Researcher: How does a minibinder grip a surface where greasy side chains lie among charged ones? The target is an antitoxin from Thermotogae.

Target sequence: MDLSRVSFYSLADAKARFSQVVEEAKTKDVVVTKNGVPAVAVIDYEKYKKLMEFMDEILDTYLLDIGNVEKYLELKRYFEFNDSQEV

Starting binder: SEEERKEVARLLTLAMVQLMFYAADRDEESLEEFVEYYDEAFGYEEVLKGIDFDEEALSEAVRRLRSGEPESEGVDILIIMLQIYDILQALSQ

Predicted starting complex, target first:
């Protein structure tokens, strides 16, 4: 079983088979192409949340530990919307 | 070996961090650092051989990103992040 494979659909195929695209996205990464070029990704929502949590964790642990505070703060600002009071 | 697995994990973690900086501000220095960490990690062929990931999808996304293809850049970054995440989860086993 190849759980990490990426499935590519043309725009036309994705439109025709969108229920299949959504179901497949639960176990694989799905990419919709436009003229052979990646245009949109369809990602399992729980996997997306885990990726974001992982990225936040490595930012907190790695960059702060190595003393790159300016880049750490910049990236934290990038992922926070303007009305955040947590900065 | 276990030491090589740890080194690949370290390199790919650093690559992920640089890719996040590139995604946020499109700083070309961050892209260059990503490429250096990525290339060094992928020199450990025996470590990566045992890991289930889409090598073709990853390598093509990296190739497009390095070439500066603007139409796919955001999706290529995401493909790379997802594949690196899968590798790092496998290495943590």
């Amino acid at each position: 079983m190849d759980l990490s494979r990426v499935s590519f659909y043309s725009l036309a195929d994705a439109k025709a088979r969108f229920s299949q695209v959504v179901e497949e996205a639960k176990t694989k990464d799905v990419v919709v192409t436009k003229n052979g070029v990646p245009a949109v990704a369809v990602i399992d929502y729980e996997k997306y949340k885990k990726l974001m949590e992982f990225m936040d964790e490595i930012l907190d642990t790695y960059l702060l530990d190595i003393g790159n505070v300016e880049k750490y703060l910049e990236l934290k600002r990038y992922f926070e919307f303007n009305d955040s009071q947590e900065v | 070996s276990e030491e090589e697995r740890k080194e690949v994990a370290r390199l790919l973690t650093l690559a992920m961090v640089q890719l996040m900086f590139y995604a946020a501000d499109r700083d070309e220095e961050s892209l260059e650092e990503f490429v250096e960490y990525y290339d060094e990690a992928f020199g450990y062929e025996e470590v990566l051989k045992g890991i289930d990931f889409d090598e073709e999808a990853l390598s093509e996304a990296v190739r497009r990103l390095r070439s500066g293809e603007p139409e796919s850049e955001g999706v290529d970054i995401l493909i790379i992040m997802l594949q690196i995440y899968d590798i790092l989860q496998a290495l943590s086993q």

Modeller: It has to cover the nonpolar patches while accommodating their charged borders. The binder's first and fourth helices meet the target's helical surface around Phe54, Ile58 and Tyr62, while its third and fourth reach strands bearing Val6, Val31 and Pro38. All structures and outcomes here are computed predictions, untested by experiment.

Researcher: The first round mutates the binder with A23V and I79Y. Ala23 grazes the target's Tyr78, and Ile79 rests on its Val31.

Modeller: A large predicted loss, with no reliable placement of the binder. Either larger side chain might crowd its neighbours.

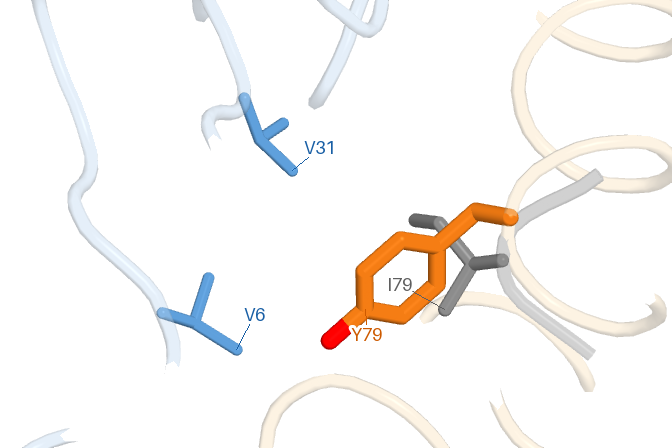
I79Y beside target Val6 and Val31, with the old side chain gray, the new one orange and target residues blue. Only one of the repeated predictions is pictured each time, with dashes for its possible hydrogen bonds; the text goes by what most predictions agree on, which may be fewer bonds.

Researcher: What about D25Y, R64A, S72E and L78Y? Asp25 sits near the target's like-charged Glu74, Arg64 and Ser72 touch its Pro38, and Leu78 meets its Ile43.

Modeller: The variant scores far below the baseline and has no dependable pose. Disturbed packing on the strands may outweigh any relief of repulsion.

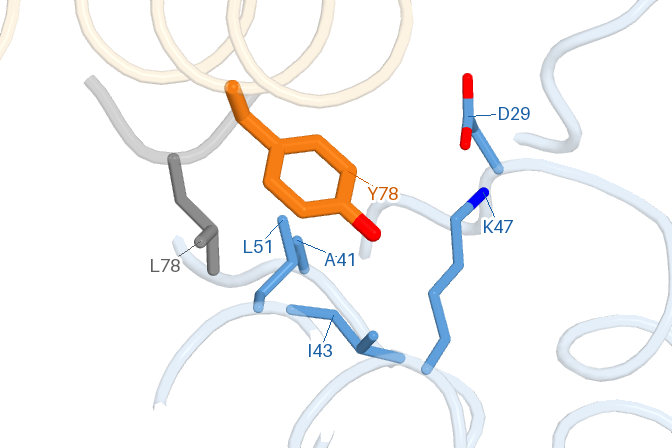
L78Y with target Ala41, Ile43 and Leu51.

Researcher: Next come D76Q, L82Q, Q83L and L88M. On the target, Asp76 brushes Pro38, Gln83 brushes Val6 and Asp29, Leu88 meets Phe54, and Leu82 lies against Asp29, Ile43, Lys47 and Leu51.

Modeller: This is much less likely to bind, by the model, and its position is uncertain. Putting a polar amide on nonpolar Ile43 and Leu51 is one possible cause.

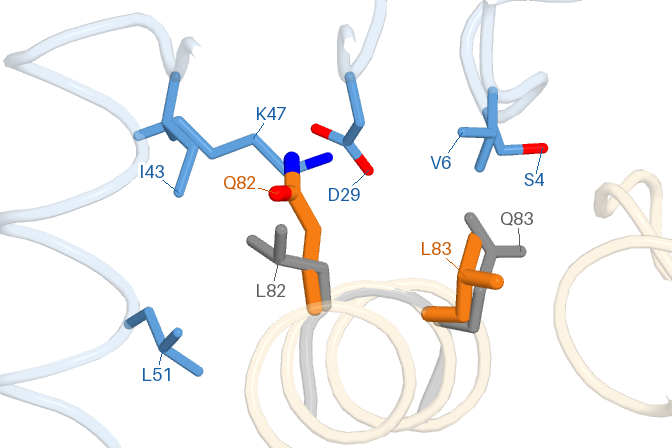
L82Q and Q83L near target Asp29, Ile43 and Leu51.

Researcher: And L14E, Q18N, D52P and Y85F? Gln18 has no regular partner. Leu14 touches target Tyr62, Asp52 is near target Asp2, and Tyr85 covers target Lys50, Leu51 and Phe54.

Modeller: Together they are predicted to be harmless, with no clear gain, so the baseline stays. Glu14 and Phe85 keep those partners, Asn18 stays free, and Pro52 meets target Arg5. The tyrosine's hydroxyl seems dispensable, though opposing effects could cancel.

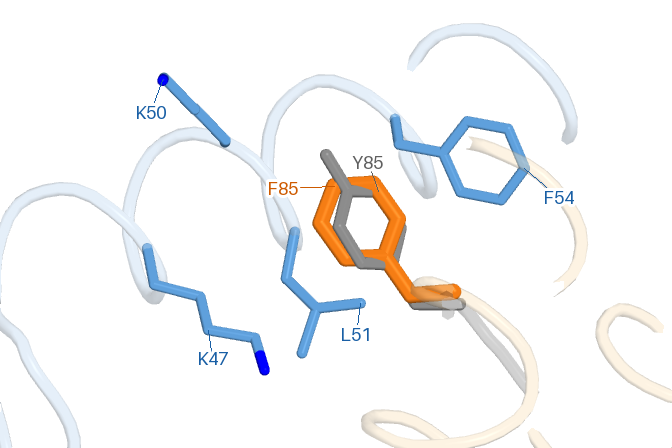
Y85F against target Lys50, Leu51 and Phe54.

Researcher: Take V17L, D52Y, L78Y and Y85E. Val17 contacts the target's Ile58 and Leu63; Asp52, Leu78 and Tyr85 still lie by its Asp2, Ile43 and Phe54 respectively.

Modeller: Binding is predicted to be far weaker, and no convincing complex emerges. Replacing an aromatic ring with a charge may be costly, but no mutation is isolated.

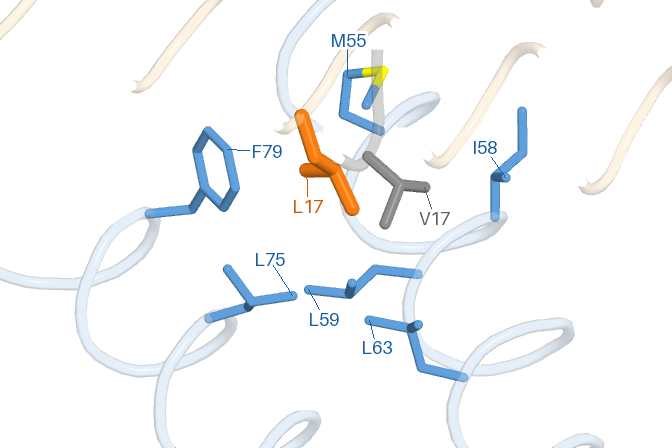
V17L among target Ile58, Leu59 and Leu63.

Researcher: How do A24L, F53M, R64Q and V75T fare? Phe53 lacks a steady partner. Ala24 touches target Tyr78, Arg64 target Pro38, and Val75 target Pro38, Ala39 and Val40.

Modeller: They are predicted to be very harmful, leaving the pose unresolved. Leucine may be too bulky at 24, or threonine's hydroxyl may suit the nonpolar strand poorly.

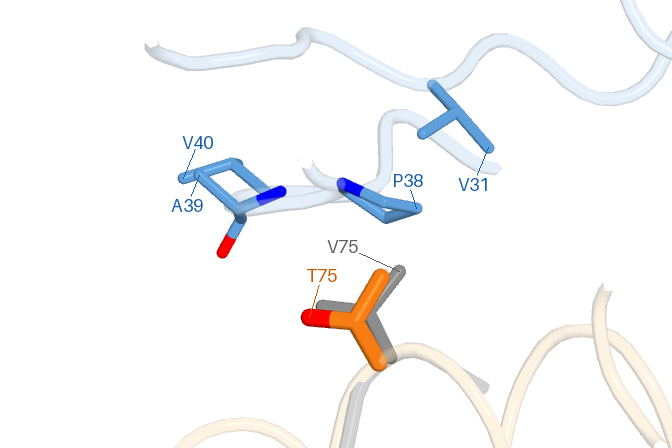
V75T beside target Pro38, Ala39 and Val40.

Researcher: Consider F21M and Y85T. Phe21 lies against the target's Leu63, Lys71 and Leu75, and Tyr85 against its Lys50, Leu51 and Phe54.

Modeller: The model finds binding far less likely and cannot settle on an arrangement. Both rings go, and threonine is probably too short to cover the patch at 85.

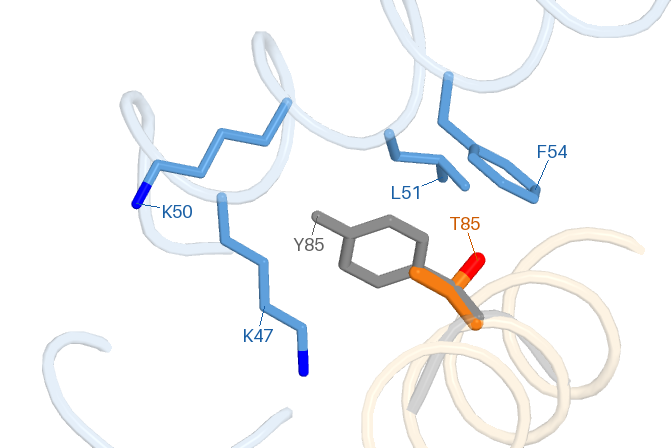
Y85T facing target Lys50, Leu51 and Phe54.

Researcher: What follows from M20T and L82K? Met20 reaches target Met55, Ile58 and Leu59, while Leu82 sits by target Asp29, Ile43, Lys47 and Leu51.

Modeller: A steep predicted loss, without a trustworthy pose. Threonine lacks methionine's reach, and lysine would bring positive charge near the target's Lys47 and nonpolar side chains.

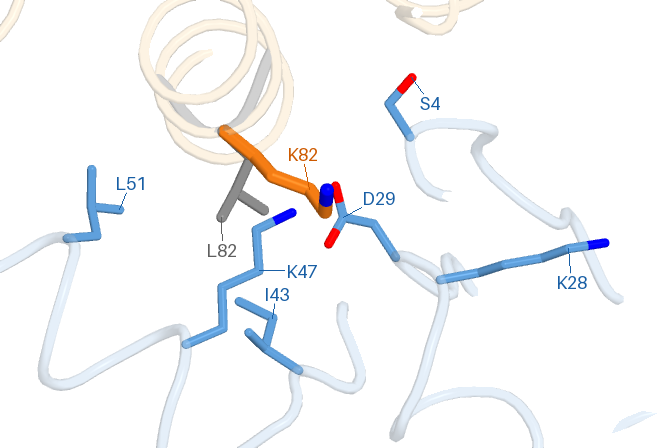
L82K near target Asp29, Ile43, Lys47 and Leu51.

Researcher: Now F21A and D25E, where Phe21 contacts target Leu63, Lys71 and Leu75, and Asp25 neighbours target Glu74.

Modeller: The pair is predicted to bind more weakly. Ala21 only skims target Lys71 and Leu75, Glu25 remains near Glu74, and binder Tyr85 loses target Lys50. Packing seems to be given up without easing the repulsion.

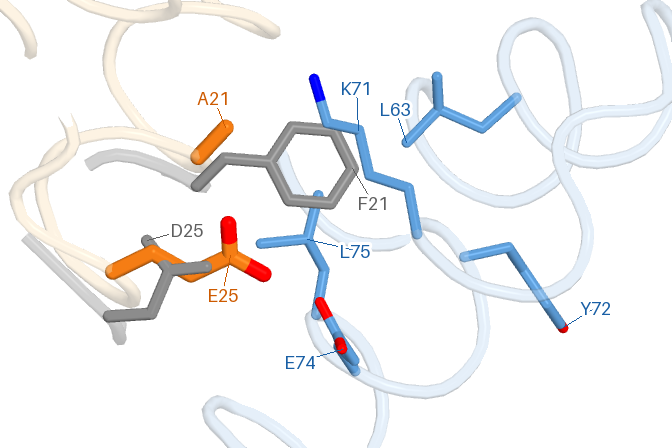
F21A and D25E with target Lys71, Glu74 and Leu75.

Researcher: What of D52P and I84M? Asp52 is the loop residue near target Asp2, and Ile84 has no regular target contact.

Modeller: A predicted gain, and both enter the baseline. Neither new residue touches the target steadily, but binder Gln83 now hydrogen-bonds to target Asp29, and binder Ala23's backbone to target Tyr78. Proline may remove repulsion or stiffen the loop, although Met84 could contribute too.

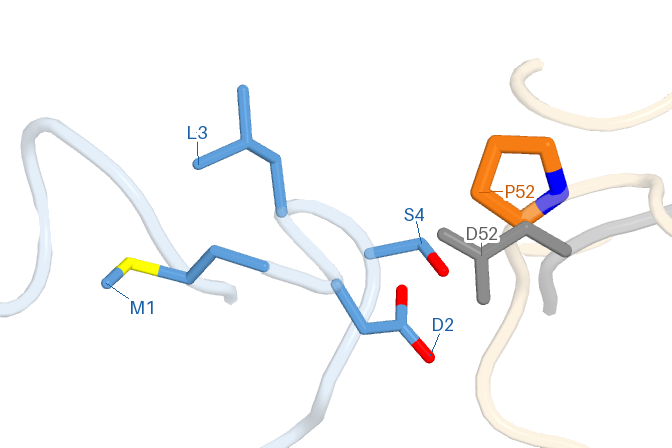
D52P near target Asp2, Leu3 and Ser4.

Researcher: The next round has P52A and D54E. Pro52 has no steady partner; Asp54 touches target Arg5 and Val6, hydrogen-bonding to the latter's backbone.

Modeller: It scores below the baseline. Ala52 grazes target Arg5, while Glu54 lies along Ser4, Arg5 and Val6, shifting its hydrogen bond to Arg5's backbone. A looser loop or the longer side chain could be responsible.

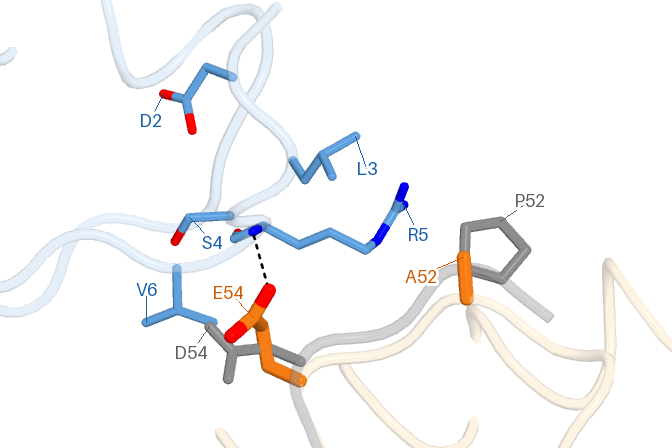
P52A and D54E beside target Ser4, Arg5 and Val6.

Researcher: And Y85K with D86L? Tyr85 now covers target Lys47, Lys50, Leu51 and Phe54. Asp86 forms a salt bridge with target Lys47, though near target Asp29.

Modeller: They are predicted to be severely harmful, and no reliable pose remains. Adding a positive charge and removing a negative one probably suits those target lysines badly.

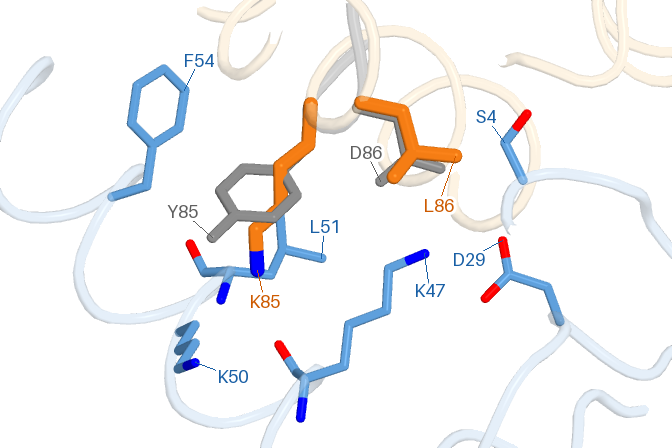
Y85K and D86L near target Lys47, Lys50 and Phe54.

Researcher: Then F21E and D54S. Phe21 currently touches target Tyr62, Lys71 and Leu75, and Asp54 touches target Arg5 and Val6, with its hydrogen bond.

Modeller: This variant is predicted to bind more tightly and becomes the baseline. Glu21 rests on target Lys71, and Ser54 on Val6 without the hydrogen bond. Glutamate may suit the nearby lysine, but packing is also lost elsewhere, so the contacts don't explain the gain.

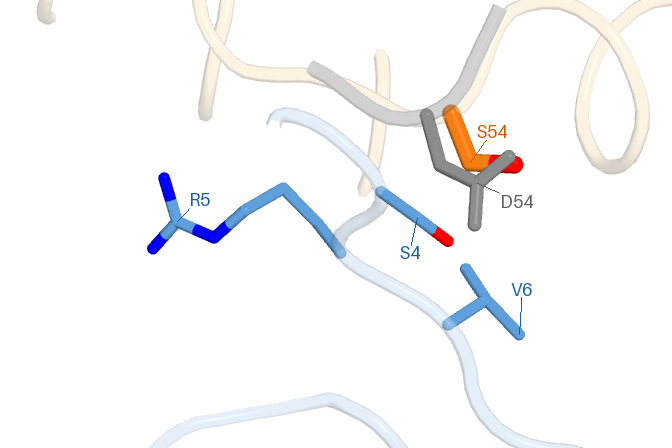
D54S alongside target Ser4, Arg5 and Val6.

Researcher: How about A24M, F53Q, A57R and I79N? On the target, Ala24 meets Tyr78, Phe53 skims Leu3 and Arg5, Ala57 meets Val6 and Phe8, and Ile79 meets Val31.

Modeller: They score far below the baseline, with no credible placement. The alanine sites may lack room, and asparagine is a poor chemical match for valine.

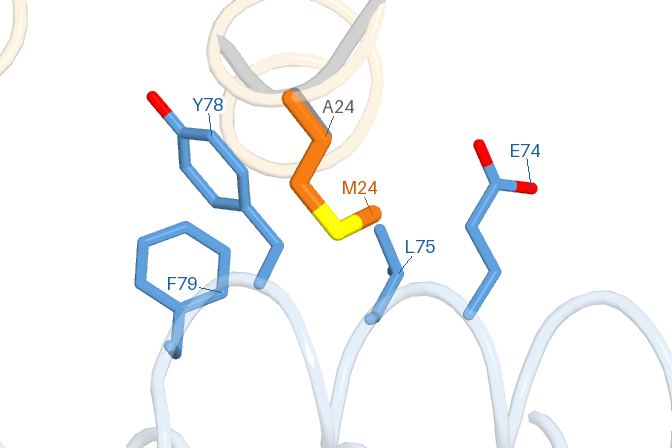
A24M beside target Leu75, Tyr78 and Phe79.

Researcher: Take S54N and L82A. Ser54 contacts target Val6, and Leu82 target Asp29, Ile43 and Leu51.

Modeller: That brings a predicted loss. Asn54 hydrogen-bonds to target Ser4 and Val6's backbone, and Ala82's backbone to target Lys47. These bonds may fail to repay the leucine's lost packing.

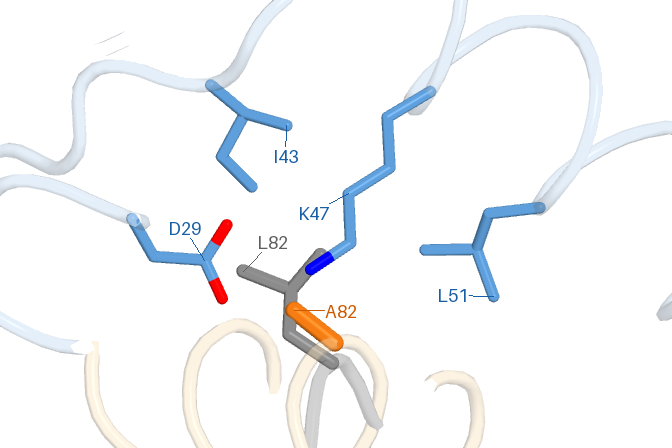
L82A facing target Asp29, Ile43, Lys47 and Leu51.

Researcher: What about V17L, E21I, S67A and Y85F? Ser67 has no steady partner. Val17 touches target Ile58, Tyr62 and Leu63, Glu21 target Lys71, and Tyr85 target Lys47, Lys50, Leu51 and Phe54.

Modeller: The set is predicted to be helpful and is carried forward. Leu17 and Phe85 retain those partners, Ile21 grazes target Leu75, Ala67 stays free, and binder Met16 regains target Ile58. Snugger nonpolar packing is plausible, but the credit cannot be divided.

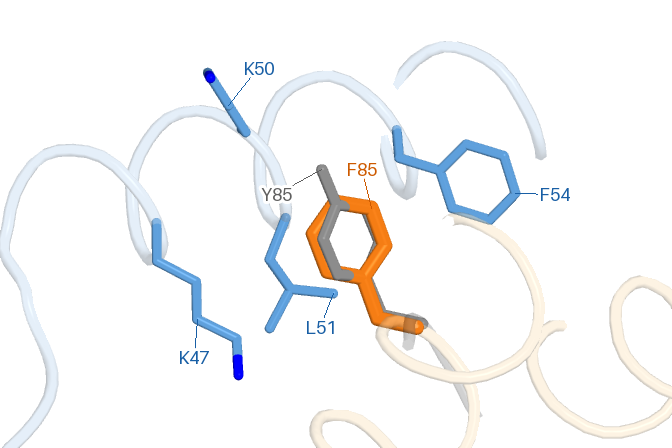
Y85F with target Lys47, Lys50, Leu51 and Phe54.

Researcher: Which design comes out best overall?

Modeller: That one, carrying V17L, F21I, D52P, D54S, S67A, I84M and Y85F. It scores far above the start, with a confidently predicted interface.

Final binder: SEEERKEVARLLTLAMLQLMIYAADRDEESLEEFVEYYDEAFGYEEVLKGIPFSEEALSEAVRRLRAGEPESEGVDILIIMLQMFDILQALSQ

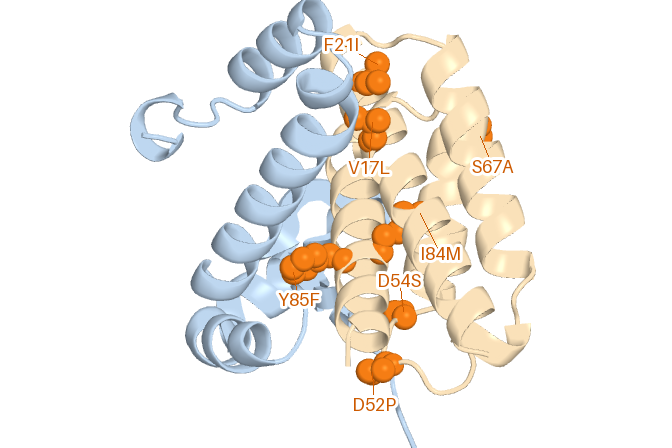
The final complex, with the target pale blue, the binder pale orange and side chains differing from the start as orange spheres.

Researcher: So what does this target want from a binder?

Modeller: The predictions favor nonpolar coverage of its helices and strands. Binder Met16, Leu17 and Met20 cover the target's stretch from Phe54 to Leu63. Binder Val75, Leu78, Ile79 and Leu82 supply aliphatic side chains for target Pro38, Val31, Ile43 and Leu51. Position 85 appears to need an aromatic ring against target Phe54, with or without a hydroxyl.

At the borders, binder Asp86 pairs with target Arg5 and Lys47, Asp25 with Lys71, and Gln83 with Asp29. The best design has proline at 52 and serine at 54 in its loop, while position 21 accepts quite different chemistries.

The predictions argue against polar or charged replacements at 20, 75, 79, 82 and 85, shrinking Leu82, tyrosine at 78 or 79, and enlarging Ala24 or Ala57. Each warning comes from combined mutations, so it is an inference about that position.